User: The target is a bacterial DUF3489 domain-containing protein, possibly a single domain of it, and the binder is a nanobody.

Target: MTTPQTKKQTPKTETKADMPKITKKALVQSLLEAEKGVTIEGIAKQTNWQNHTVRGHLSTMKKNNIVITSERIDGERRYFIKK

Starting nanobody: QVQLVESGGALVQPGGSLRLSCAASGFTVRYSAMRWYRQAPGKEREWVAAILPFTDYTTYEDSVKGRFTISRDDARNTVYLQMNSLKPEDTAVYYCAAREAAVLNGGLIILGNDHWGQGTQVTVSS

What is the site like?

Model: It is a helical surface, partly hydrophobic and partly polar, flanked by loops carrying charged residues. Every structure and outcome here is computed, and none comes from measurement. Numbering is sequential along each chain, not an antibody scheme.

User: The first candidate changes binder threonine 55 to serine in CDR2. The threonine grazes target Leu27. What happens?

Model: Predicted binding is reduced, so the start remains the running best. The candidate has no reliable placement, leaving the role of the lost methyl group unclear.

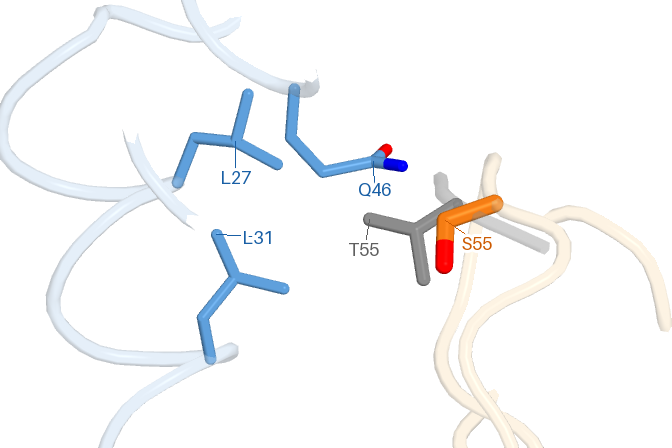
Threonine 55 to serine, overlaid on the earlier pose, with the old side chain gray, the new one orange and target Leu27, Leu31 and Gln46 blue. Only one of the repeated predictions is pictured each time, with dashes for its possible hydrogen bonds; the description keeps to bonds found in a majority of the models.

User: What about arginine 35 to asparagine in CDR1? The arginine forms a salt bridge with target Glu35.

Model: It ranks lower, with no dependable pose. Asparagine is short and neutral, so losing the charge pair is the likely cost.

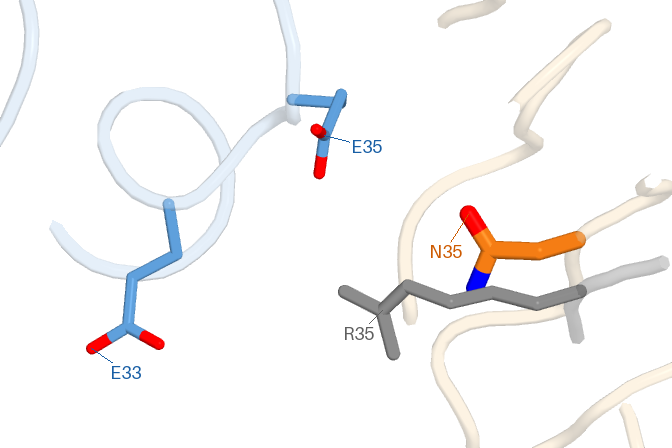
Arginine 35 to asparagine, beside target Glu33 and Glu35.

User: And glycine 107 to asparagine in CDR3, where the glycine brushes target Ala26?

Model: Predicted binding is improved, making this the running best. Asn107 hydrogen-bonds to target Lys25 and Gln29, so the amide probably helps by reaching polar partners that glycine cannot.

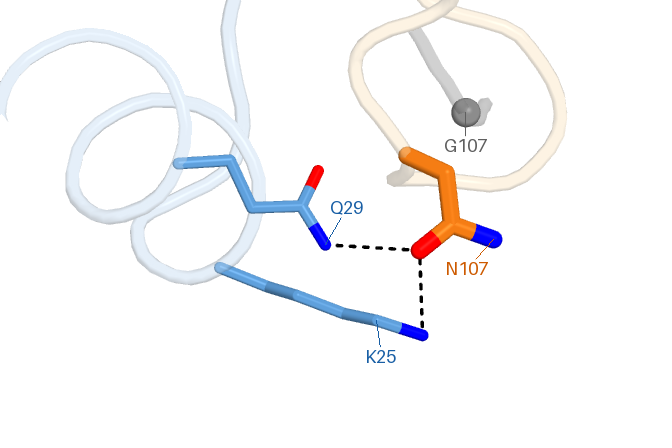
Glycine 107 to asparagine near target Lys25 and Gln29, with the old binder overlaid on the new pose.

User: With those hydrogen bonds in place, what does asparagine 107 to arginine do?

Model: The modelled interface deteriorates, so Asn107 stays. The binder shifts, both bonds disappear and arginine only skims target Ala26. A long positive side chain may be a poor neighbor for target Lys25.

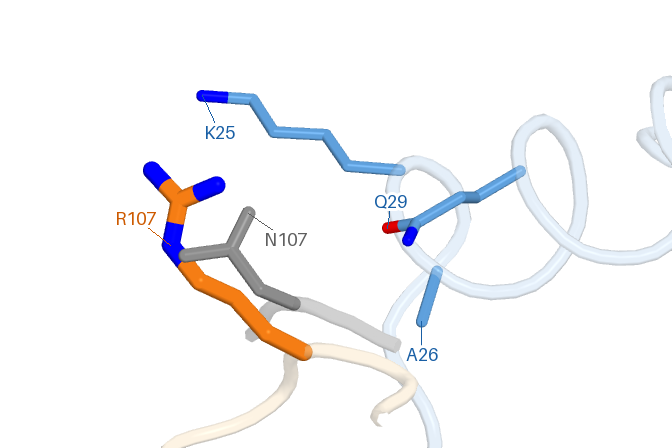
Asparagine 107 to arginine, with target Lys25, Ala26 and Gln29.

User: How about leucine 108 to valine in CDR3? The leucine rests against target Gln29 and Ser30, and its backbone bonds to Gln29.

Model: This is predicted to impair binding. The pose moves, Val108 meets target Ile22 instead, and binder Asn107 loses its hydrogen bonds. Leucine's longer reach may keep the loop seated on the helix.

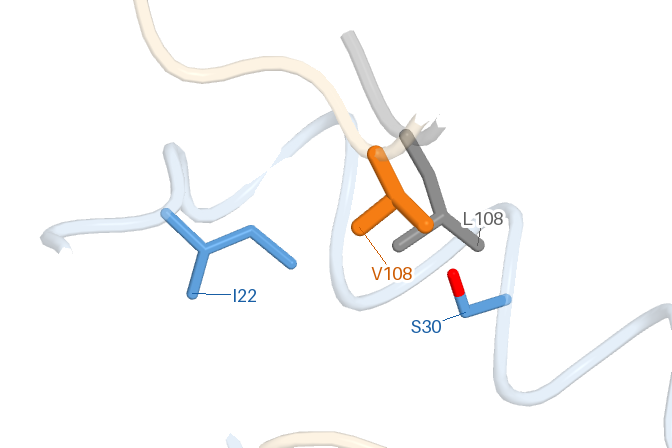
Leucine 108 to valine near target Ile22 and Ser30, with the old binder overlaid on the new pose.

User: In CDR2, the backbone of Pro53 hydrogen-bonds to target Ser30. What of proline 53 to serine?

Model: It ranks higher and is carried forward. Serine keeps the backbone bond and adds a side-chain bond to Ser30, a plausible source of the gain. Binder Tyr57 also bonds to the backbone of target Gly37, although binder Asn107 lets go of target Lys25.

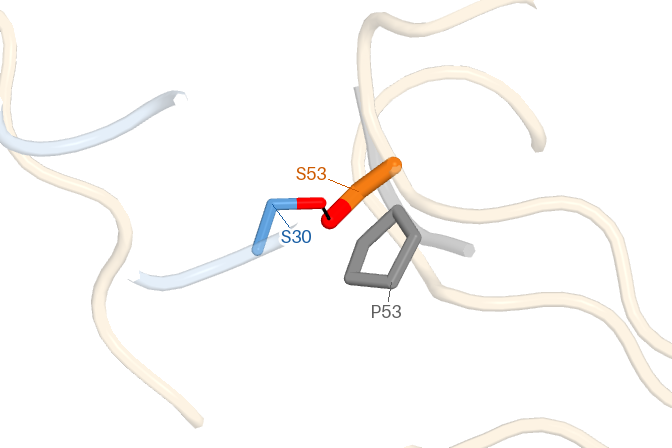
Proline 53 to serine, beside target Ser30.

User: Suppose serine 53 to proline comes with phenylalanine 54 to leucine. The serine bonds to target Ser30, and the phenylalanine lies against target Ile22.

Model: Predicted binding is greatly reduced, and no reliable pose emerges. Proline is tolerated in earlier designs, which casts suspicion on losing the aromatic ring, but that edit is not tested alone.

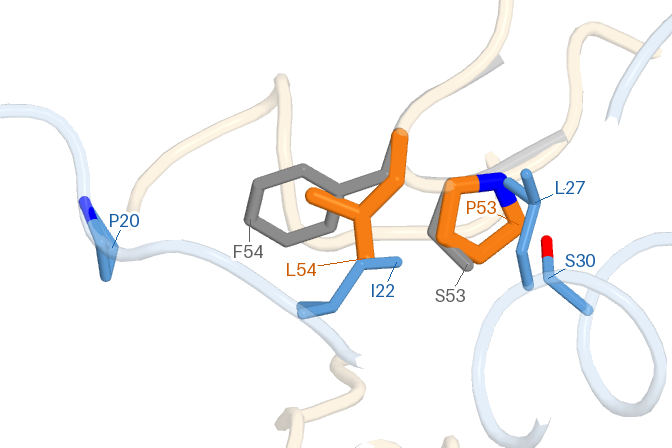
Serine 53 to proline and phenylalanine 54 to leucine, overlaid on the earlier pose near target Pro20, Ile22, Leu27 and Ser30.

User: What about serine 53 to leucine with glycine 106 to glutamine? Ser53 has its bonds to target Ser30, while Gly106 in CDR3 pairs backbone to backbone with target Thr23.

Model: The candidate ranks far lower and cannot be placed with confidence. Losing the hydroxyl or crowding the backbone contact could each be responsible.

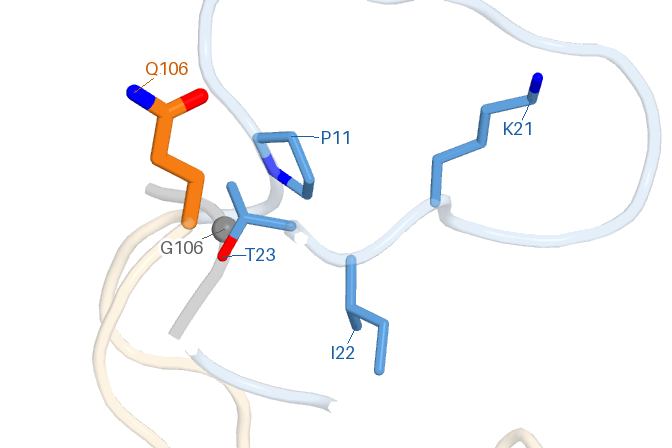
Glycine 106 to glutamine, near target Lys21, Ile22 and Thr23.

User: And serine 53 to histidine alone, at that same contact with target Ser30?

Model: Predicted binding is reduced. Histidine keeps both bonds and presses against target Ser30 and Glu33, but elsewhere the bonds from binder Tyr57 to target Gly37 and binder Gly106 to target Thr23 are lost. The larger ring may fit locally while unsettling other contacts.

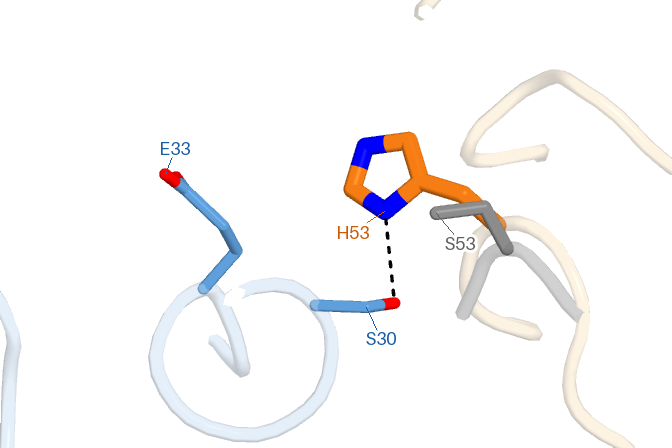
Serine 53 to histidine, with target Ser30 and Glu33.

User: Leu52 in CDR2 sits against target Leu31 and Ala34. How does leucine 52 to asparagine fare?

Model: It ranks lower. Asparagine bonds to the backbone and side chain of target Ser30 and still touches Leu31, but no longer Ala34. Binder Ser53 loses its backbone bond to Ser30, so the new bonds may come at a neighbor's expense.

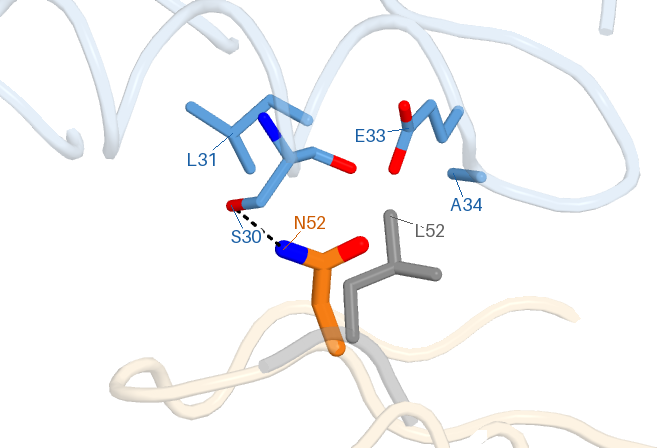
Leucine 52 to asparagine, among target Ser30, Leu31, Glu33 and Ala34.

User: Binder Thr55 now nestles against target Leu27 and Leu31. What follows from threonine 55 to tyrosine?

Model: The modelled interface deteriorates sharply, leaving no trustworthy pose. The ring is probably too large for the space beside the helix.

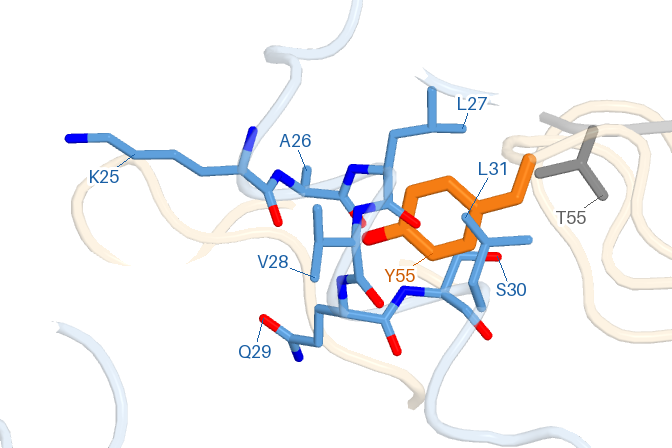
Threonine 55 to tyrosine, overlaid on the earlier pose beside target residues Lys25 through Leu31.

User: Consider leucine 52 to arginine, serine 53 to tyrosine and asparagine 107 to valine together. In the running best, Leu52 touches target Leu31 and Ala34, Ser53 bonds to target Ser30, and Asn107 lightly contacts target Thr23 and Ala26.

Model: The combination is predicted to impair binding severely, and its placement is uncertain. Added bulk in CDR2 is a plausible cause, but no single edit can be blamed.

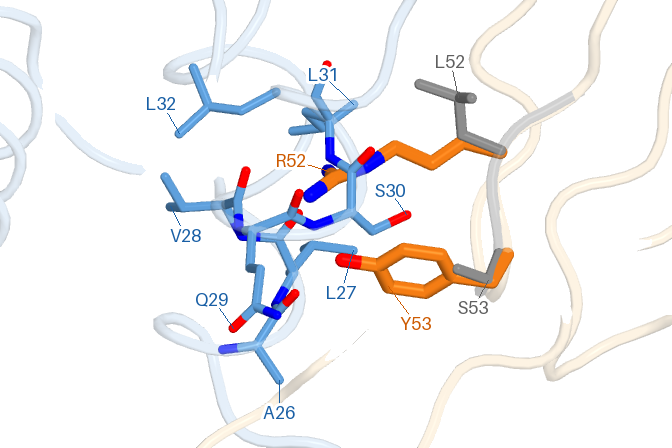
Leucine 52 to arginine and serine 53 to tyrosine, overlaid on the earlier pose beside target residues Ala26 through Leu32.

User: What about glycine 106 to glutamate alone, where the backbone bonds to target Thr23?

Model: It ranks far lower, without a dependable pose. This close backbone approach may need glycine's flexibility or leave little room for a charged side chain.

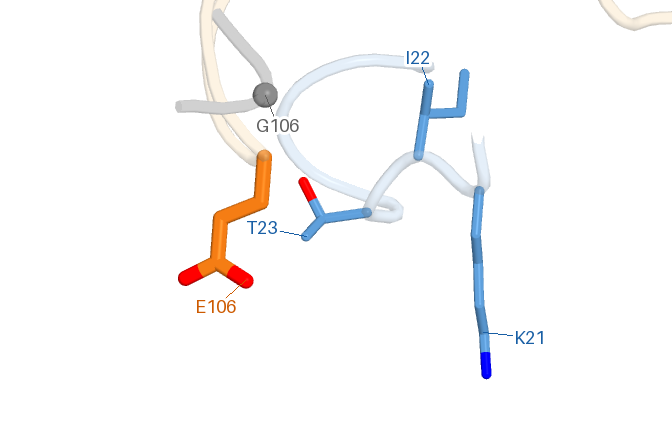
Glycine 106 to glutamate, near target Lys21, Ile22 and Thr23.

User: Another candidate combines leucine 52 to glutamine, aspartate 56 to threonine and alanine 102 to threonine. Leu52 contacts target Leu31 and Ala34, Asp56 in CDR2 grazes target Gln46, and Ala102 in CDR3 has no stable partner. How does it do?

Model: Predicted binding is improved, and all three edits enter the running best. Gln52 bonds to the backbone of target Ser30 while still reaching Ala34, unlike the shorter asparagine. Thr56 bonds to target Gln46 through both backbone and side chain, whereas Thr102 makes no lasting contact. The new CDR2 bonds probably help, though the contributions cannot be separated.

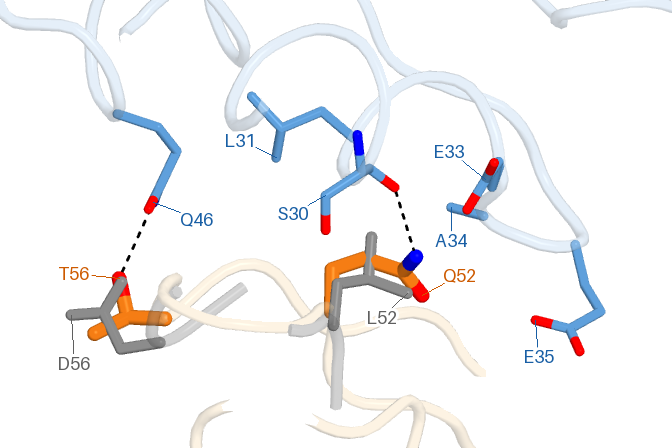
Leucine 52 to glutamine and aspartate 56 to threonine, with target residues including Ser30, Leu31, Ala34 and Gln46.

User: And arginine 30 to phenylalanine in CDR1? The arginine leans on target Met19.

Model: The modelled interface improves, and the edit is kept. Phe30 settles against target Ile22, as does binder Tyr31. Aromatic cover for this hydrophobic loop residue seems to outweigh the lost backbone pairing of binder Gly106 with target Thr23.

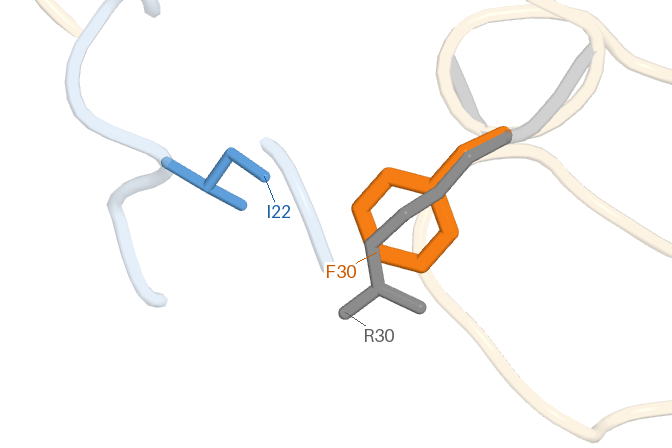
Arginine 30 to phenylalanine near target Ile22, with the old binder overlaid on the new pose.

User: What if threonine 55 to serine is paired with glutamate 100 to arginine? Thr55 contacts target Leu27 and Leu31, while Glu100 in CDR3 has no consistent target contact.

Model: The pair ranks higher and becomes the running best. Ser55 only brushes target Leu27, Leu31 and Gln46, Arg100 finds no stable partner, and binder Gln52 gains contact with target Leu31. These contacts do not readily explain the result. Since Ser55 alone ranks lower in the starting design, the charge reversal or the changed surroundings may matter.

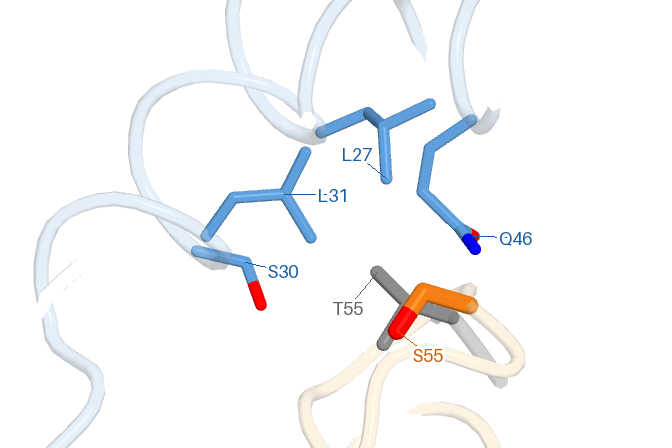
Threonine 55 to serine, with target Leu27, Ser30, Leu31 and Gln46.

User: The backbone of binder Gly106 now bonds to target Thr23 and Ala26. What does glycine 106 to tyrosine do?

Model: Predicted binding is reduced. Tyr106 keeps a backbone bond to Thr23 and lies against it, but the Ala26 bond goes. Binder Phe30 also leaves target Ile22, and binder Asn107 loses its bond to target Gln29, suggesting that bulk here disturbs the wider fit.

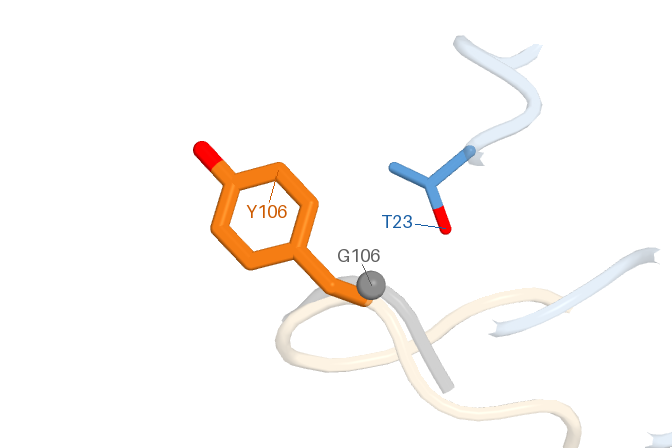
Glycine 106 to tyrosine, beside target Thr23.

User: Which design is best overall?

Model: It is the one carrying Phe30, Gln52, Ser53, Ser55, Thr56, Arg100, Thr102 and Asn107. It ranks far higher than the start, and its interface is predicted with confidence.

Final nanobody: QVQLVESGGALVQPGGSLRLSCAASGFTVFYSAMRWYRQAPGKEREWVAAIQSFSTYTTYEDSVKGRFTISRDDARNTVYLQMNSLKPEDTAVYYCAARRATVLNGNLIILGNDHWGQGTQVTVSS

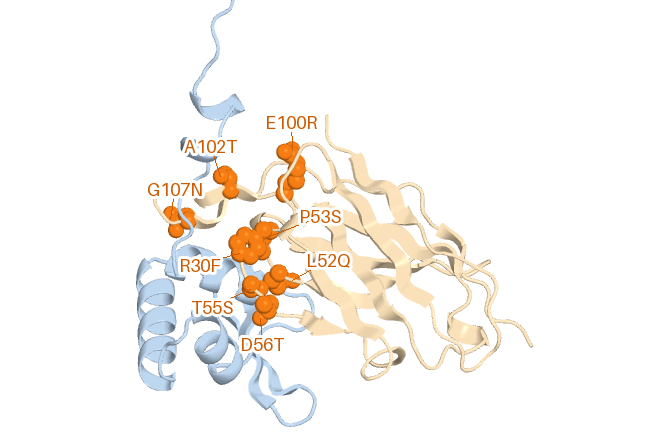
The final complex, with the target pale blue, the binder pale orange and side chains that differ from the start as orange spheres.

User: What does this target want from a binder?

Model: The predictions favor hydrophobic cover for the target loop around Pro20 and Ile22, supplied by binder Phe30, Tyr31, Phe54 and Val103. Along the helices they favor modestly sized hydrogen-bonding residues: Gln52 and Ser53 for target Ser30, Thr56 for target Gln46, and Asn107 for target Lys25 and Gln29. Binder Leu108 lies along the helix near target Gln29, and Tyr57 covers target Leu31, Ala34 and Val38. At the charged loop, binder Arg35 and Asp62 pair with target Glu35 and Lys36, with binder Trp47 against both. Several of these roles rest on modelled contacts alone.

The predictions argue against replacing binder Gly106, putting large side chains at 53, 55 or 107, shortening Leu108 or giving up the Arg35 salt bridge. They also disfavor some edits that add local contacts, such as Asn52 and His53, so each new contact should be weighed against what the rest of the interface loses.